The starting design was a nanobody of 116 residues, modelled against an AraC family transcriptional regulator from Sphingobium. The target sequence may represent just one domain of that protein.

Target sequence: MTDTPTLSEVADKLHIAQRTLIRRLGRLGTTYQEITDRFLFCRAREMLENDQLAIKEIAAAIGFDDPANFGKAFKRWCGMSPGSYRKQRQDMGGTGPALSAETH

Starting nanobody sequence: QVQLQESGGGLVQAGGSLRLSCVASGRIDDSSSSVWFRQAPGKERKFVAAIYRSFTNYAESVKGRFTISRDNAKNTVHLQMNSLKPEDTAVYYCHSYDDRTDEDYWGKGTQVTVSS

Folding the sequences together gives this model.
């Protein structure tokens, strides 16, 4: 799976009804959206380690038509933009993300 | 308008523990991330840990020593810091991002000092 499948597509591959999948995930203490968010975050994080991939290209590769929506989602998942995340991981000596608005 | 207030900082010996808390004046729901950053003197602010729903993410330098958690009922985020090192000395800042309004909220910070 290179894109995030829908709940329906996963249920079909597992040969169960959607309501059964939702119920089973609930028993495990999670939801389909939480699982897909985790999957997308892990994929994006791995791709961000490759300096040759532009943020726009990463967004497209994981199924975001609009790079701005990817940026918001990524920031929702870990609290910083994809660009800031990449910079922090590449700058081993840095003490934090480069924020335009200072903390004080 | 959300205001964030950190507490729990202080002076501790290396190897010790501290628990930071961040209380929000406005509601922080589980659709928003909460993050701890830290800034050592003369350095840029650096990511420490984030929580989004049940996801946690940690800077490599703190994995296994720090644990972030959220108490939605009390609108509070915690950072449990164990096995503290002098390198952890910094002002620790709480941050929240609301993707519905695209707004960032920052606390004023709490000082953590780890003596060798």
């Amino acid at each position: 799976m290179t894109d995030t499948p829908t709940l329906s597509e996963v249920a079909d591959k597992l040969h169960i009804a959607q309501r059964t999948l939702i119920r089973r995930l609930g028993r495990l203490g999670t939801t389909y959206q939480e699982i897909t968010d985790r999957f997308l975050f892990c994929r994006a994080r791995e791709m961000l380690e490759n300096d040759q991939l532009a943020i726009k290209e990463i967004a497209a590769a994981i199924g975001f038509d609009d790079p701005a929506n990817f940026g918001k989602a990524f920031k929702r998942w870990c609290g910083m933009s994809p660009g800031s995340y990449r910079k922090q991981r590449q700058d081993m000596g840095g003490t934090g993300p480069a924020l335009s608005a200072e903390t004080h | 308008q959300v205001q964030l207030q950190e507490s729990g900082g202080g002076l501790v010996q290396a190897g010790g523990s501290l628990r930071l808390s961040c209380v929000a004046s406005g509601r922080i729901d589980d659709s928003s991330s909460s993050v701890w950053f830290r800034q050592a003197p003369g350095k840029e602010r650096k990511f420490v840990a984030a929580i989004y729903r049940s996801f946690t993410n940690y800077a490599e330098s703190v994995k296994g020593r720090f644990t972030i958690s959220r108490d939605n009922a009390k609108n509070t985020v915690h950072l449990q810091m164990n096995s503290l090192k002098p390198e952890d000395t910094a002002v620790y800042y709480c941050h929240s991002y609301d993707d519905r309004t695209d707004e960032d909220y920052w606390g004023k910070g709490t000082q953590v000092t780890v003596s060798s």

Residues are numbered sequentially along each chain, not by an antibody scheme. The nanobody's CDR2 lay against two helical stretches of the target, one bearing Glu34, Asp37, Arg38, Phe41 and Arg45, the other Lys75, Arg76, Trp77 and Cys78. CDR1 and CDR3 converged on Lys75 and Arg76, while the binder's framework residues Lys46 and Phe47 rested on the target's Gln88 and Met80, respectively.

All structures and outcomes here were computed rather than measured, with each effect judged by comparing predicted interfaces. Each round made one swap in the binder and compared the result with the reference, the best design up to that point.

The first round tested Tyr52→His in CDR2. The tyrosine hydrogen-bonded to the target's Asp37 and Arg76 and lay against Arg76 and Trp77. The modelled interface deteriorated sharply, and the variant could not be placed reliably on the target. Histidine is both aromatic and polar, but its smaller ring probably could not span the same partners.

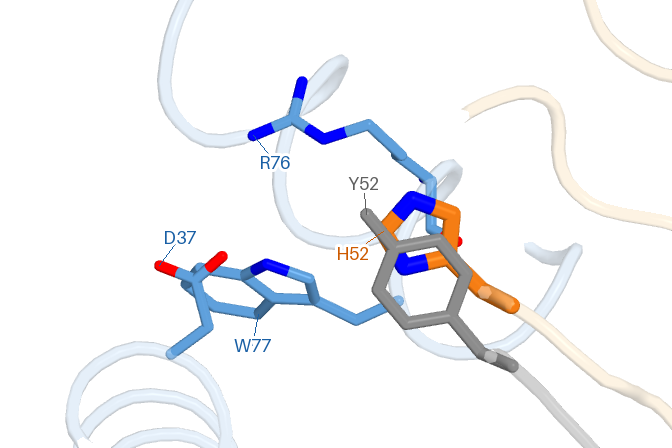
Tyr52→His beside the target's Asp37, Arg76 and Trp77, with the old side chain in gray, the new one in orange and target residues in blue. Here and below, any dashes link polar atoms that lie close in one sampled model; the text follows the consensus of the predictions, so the two can differ.

Ser33→Tyr, in CDR1, replaced a serine that hydrogen-bonded to the backbone of the target's Lys75. A large deterioration of the modelled interface followed, leaving no trustworthy binding position. A serine that reaches the target's main chain sits very close to it, so there was probably no room for a phenol ring.

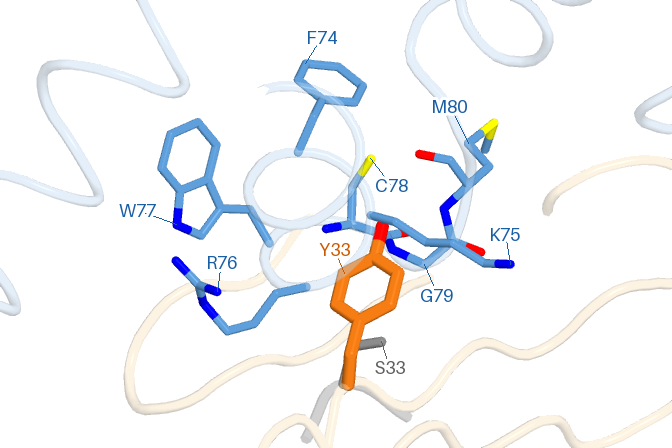
Ser33→Tyr, laid onto the reference pose, beside target residues Phe74 to Met80.

Tyr52→Trp put a larger aromatic in place of the tyrosine lying among the target's Asp37, Arg76 and Trp77. The modelled interface deteriorated, though less than with histidine, and the pose was again uncertain. An indole may preserve some of the packing, but it has a different outline and lacks the terminal hydroxyl.

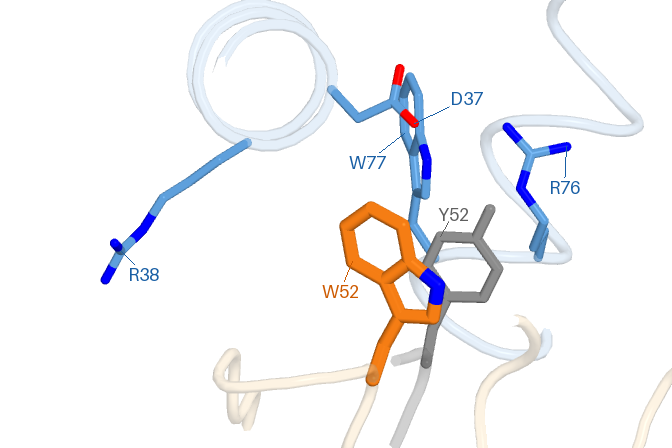
Tyr52→Trp with the target's Asp37, Arg38, Arg76 and Trp77.

Tyr52→Gly removed that side chain altogether, along with its means of contacting the target's Asp37, Arg76 and Trp77. Here the modelled interface deteriorated severely, and no dependable arrangement emerged. Glycine would leave a gap between the two helical stretches and could also loosen CDR2.

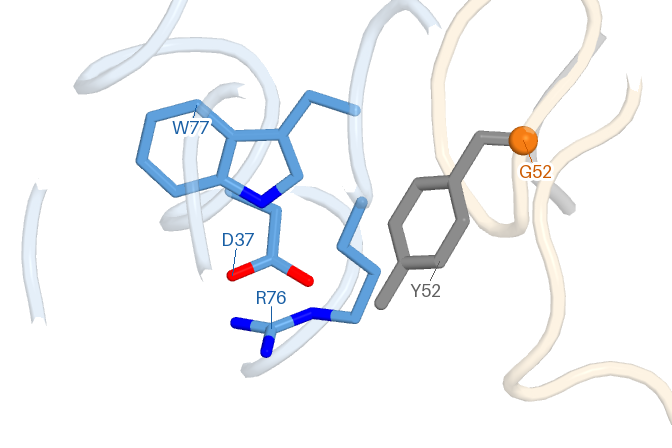
Tyr52→Gly, laid onto the reference pose, near the target's Asp37, Arg76 and Trp77.

Further along CDR2, Phe55→Glu changed a ring that rested on the target's Asp37 and Arg38. The result was a much poorer modelled interface, without a well-defined pose. Although glutamate could in principle pair with Arg38, it gives up a flat hydrophobic face and brings negative charge near Glu34 and Asp37, and either might explain the loss.

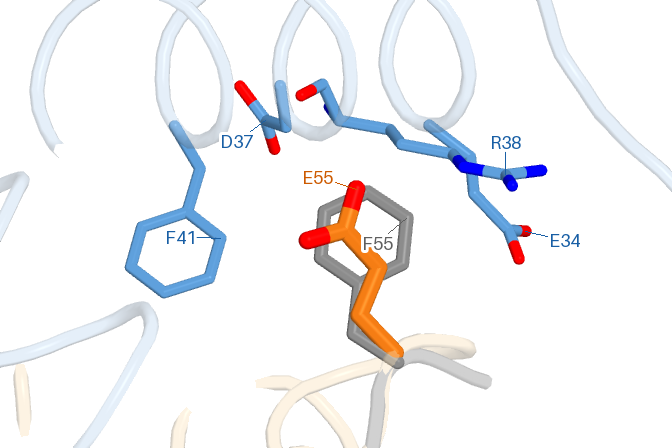
Phe55→Glu, laid onto the reference pose, with the target's Glu34, Asp37, Arg38 and Phe41.

Phe55→Tyr added only a hydroxyl to the ring lying on the target's Asp37 and Arg38. The modelled interface deteriorated greatly, and the nanobody's placement became unreliable. The tip of the ring may sit where there is neither space nor a partner for a polar group, although no contacts were available to confirm this.

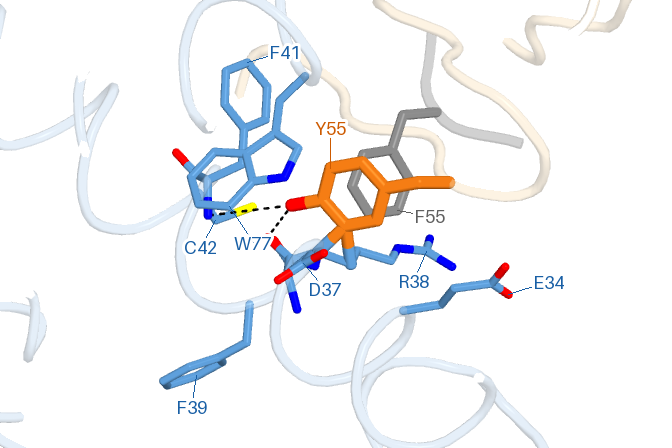
Tyrosine in place of Phe55, among target residues including Glu34, Asp37, Arg38, Phe41 and Trp77.

Arg53→Asp reversed the charge of a CDR2 residue that only grazed the target's Gln33 and Asp37. The modelled interface deteriorated steeply, with no convincing pose. Such faint contacts do not explain so large an effect, but repulsion from the target's Glu34 and Asp37 is a plausible contributor.

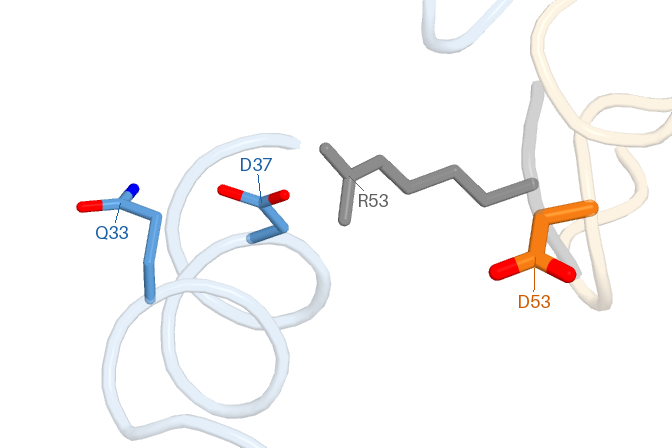
Arg53→Asp near the target's Gln33 and Asp37.

Tyr52→Glu exchanged the tyrosine that linked the target's Asp37 to Arg76 and Trp77 for an acid. This brought a heavy deterioration of the modelled interface and left the pose unresolved. Any attraction to Arg76 was presumably outweighed by the nearness of Asp37 and the loss of the ring. Together, the swaps at this position suggested a need for tyrosine's particular shape and reach.

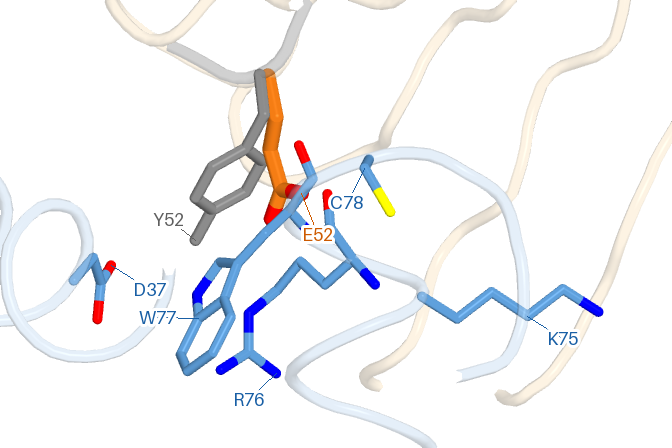
Glutamate in place of Tyr52, laid onto the reference pose, with the target's Asp37 and Lys75 to Cys78.

Ser33→Thr added a methyl group to the serine bonded to the backbone of the target's Lys75. The modelled interface improved, and this variant became the reference. Thr33 hydrogen-bonded to the backbone of Arg76 instead and also packed against that residue. The whole pose shifted: the binder's Phe47 reached the target's Gly79, and its Asp99 and Asp102 reached Lys72. In exchange, the binder's Lys46, Ala50 and Asn57 lost their respective contacts with Gln88, Cys78 and Arg45. The site apparently had room for a methyl group but not a ring, though the gain may owe as much to the repositioning as to the local fit.

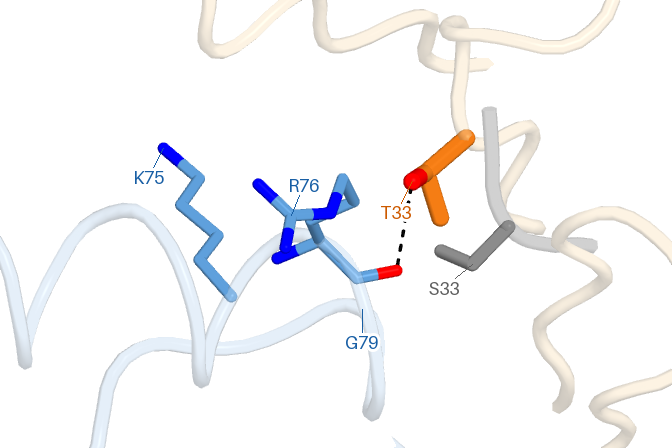
Ser33→Thr with the target's Lys75, Arg76 and Gly79.

On this new background, Arg53→Lys altered a residue that had no consistent contact with the target. The modelled interface deteriorated. Lys53 merely brushed the target's Glu34, and a distant salt bridge between the binder's Glu44 and the target's Lys87 disappeared. Lysine cost less than aspartate had, which would fit a preference for positive charge, but the contacts leave arginine's advantage over lysine unexplained.

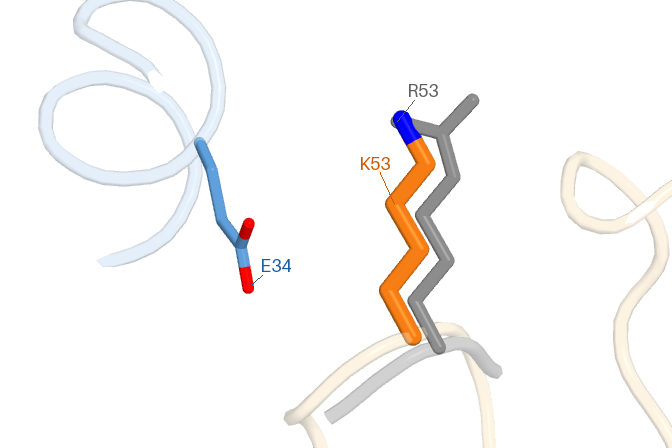
Arg53→Lys beside the target's Glu34.

Ser54→Asp concerned the neighbouring serine, which in the reference hydrogen-bonded to the target's Glu34 and Arg38. The modelled interface suffered a large deterioration, and no credible pose remained. A hydroxyl can both donate and accept hydrogen bonds, suiting an acid and a base at once. Aspartate ordinarily only accepts them and would probably repel Glu34.

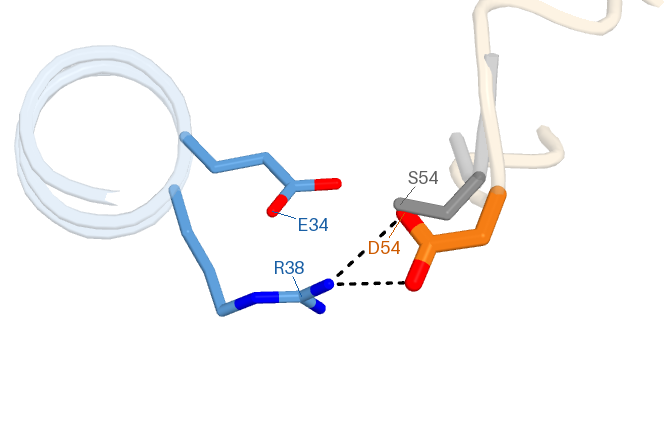
Ser54→Asp with the target's Glu34 and Arg38.

In CDR3, Asp99→Ala removed a side chain that packed against the target's Lys72 and Arg76 and formed a salt bridge with the latter. The modelled interface improved, so the swap was carried forward alongside Thr33. Ala99 still touched Arg76. The binder's Tyr52 lost its hydrogen bond to that arginine, and the binder's Arg100 came close to it despite their shared charge. These changes do not readily account for the gain. One possibility is that the salt bridge did little to repay the cost of stripping water from the aspartate.

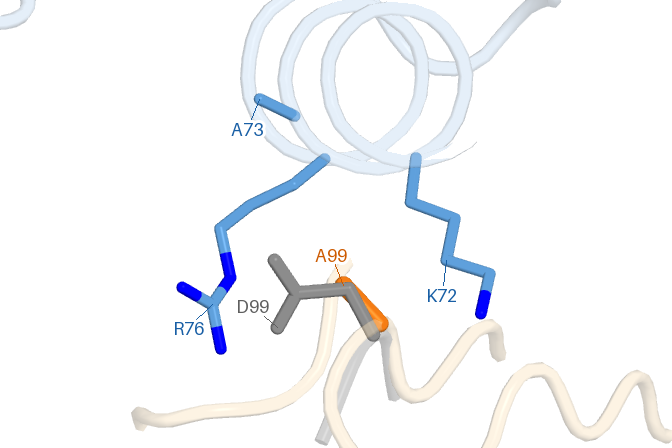
Asp99→Ala near the target's Lys72, Ala73 and Arg76.

Asp102→Pro replaced another CDR3 acid, one that lay against the target's Lys72. The modelled interface deteriorated drastically, and the variant found no settled position. Proline removes the charge, restricts the backbone and lacks an amide hydrogen, so a distorted loop is as plausible a cause as the lost contact.

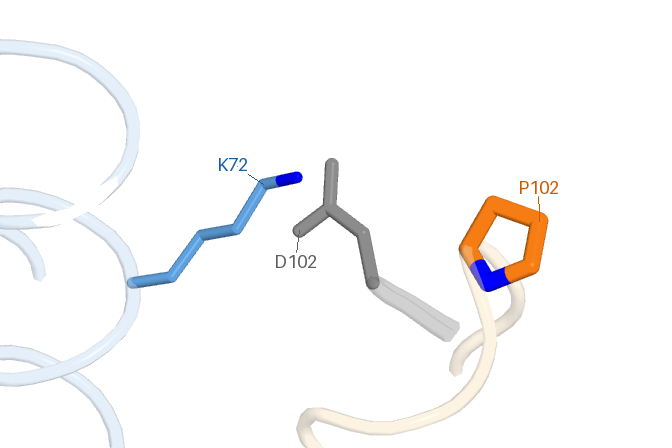
Asp102→Pro, laid onto the reference pose, beside the target's Lys72.

Ala59→Trp introduced a large ring at the end of CDR2, where alanine made no lasting contact with the target. With it the modelled interface improved, and the variant took over as the reference. Trp59 packed against the target's Tyr85, Gln88, Arg89, Met92, Ala98 and Leu99. The binder's Lys46 regained Gln88, and Phe47 formed a backbone hydrogen bond to the same residue, although the binder's Glu44 drew near the similarly charged Asp91 of the target. The indole probably helped by burying nonpolar surface that alanine was too short to reach.

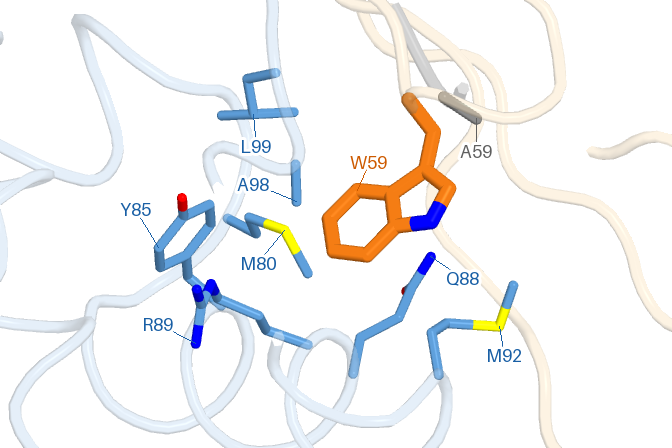
Ala59→Trp among the target's Met80, Tyr85, Gln88, Arg89, Met92, Ala98 and Leu99.

Tyr97→Asp changed a CDR3 ring that lay across the target's Lys75 and Arg76. The deterioration of the modelled interface was large. Asp97 did form a salt bridge with Lys75, but the binder's Ala99 and Arg100 parted from Arg76, and its Asp102 from Lys72. The tyrosine's broad face probably supported this part of the loop against the target in a way that a short acid could not.

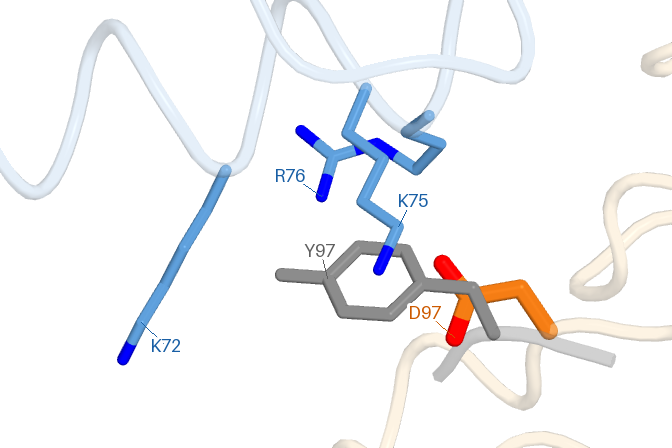
Tyr97→Asp with the target's Lys72, Lys75 and Arg76.

Phe55→Arg replaced a ring that by now contacted the target's Asp37, Arg38, Phe41 and Trp77. The modelled interface deteriorated. Arg55 formed a salt bridge with Glu34 and still touched Trp77, but the binder's Ser54 lost its hydrogen bonds to Glu34 and Arg38, and its Tyr52 lost contact with Trp77. The arginine seems to have competed with Ser54 for Glu34 while covering less of the surface. As with glutamate and tyrosine, a more polar side chain fared worse than phenylalanine.

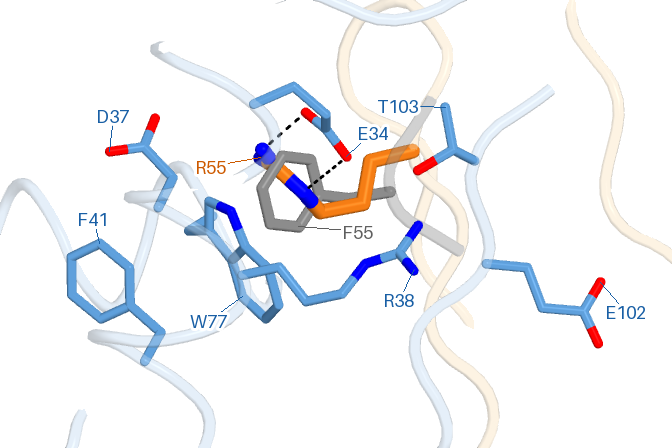
Phe55→Arg among target residues including Glu34, Asp37, Arg38, Phe41 and Trp77.

The best design overall therefore carried Ser33→Thr, Asp99→Ala and Ala59→Trp. Its modelled interface was greatly improved over the start and was predicted with confidence. It also extended to a strand near the end of the target chain, with the binder's Tyr58 and Glu60 making backbone hydrogen bonds to the target's Ser100 and the nearby Ala98, respectively.

Final nanobody sequence: QVQLQESGGGLVQAGGSLRLSCVASGRIDDSSTSVWFRQAPGKERKFVAAIYRSFTNYWESVKGRFTISRDNAKNTVHLQMNSLKPEDTAVYYCHSYDARTDEDYWGKGTQVTVSS

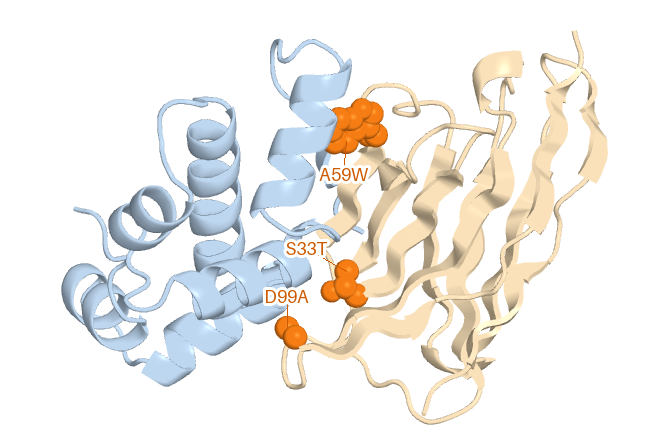
The whole final complex, with the target in pale blue, the binder in pale orange and the side chains that differ from the start as orange spheres.

For this target, the predictions favored an interface carried by aromatic side chains on the binder: tyrosine at 52 against Arg76 and Trp77, phenylalanine at 55 against Asp37, Arg38, Phe41 and Trp77, tyrosine at 97 across Lys75 and Arg76, and tryptophan at 59 against the patch around Tyr85, Met92 and Leu99. Between these they favored small residues, namely threonine at 33 by the Arg76 backbone, serine at 54 by Glu34 and Arg38, and alanine at 99. Arginine was preferred at 53 despite its scant contact.

The predictions disfavored new acids at binder positions 52 to 55, a bulky ring at 33, proline at 102, and even close aromatic substitutes at 52 and 55. They also argued against trading a well-packed ring for a salt bridge, since at both 55 and 97 the new ion pair formed and the modelled interface still deteriorated.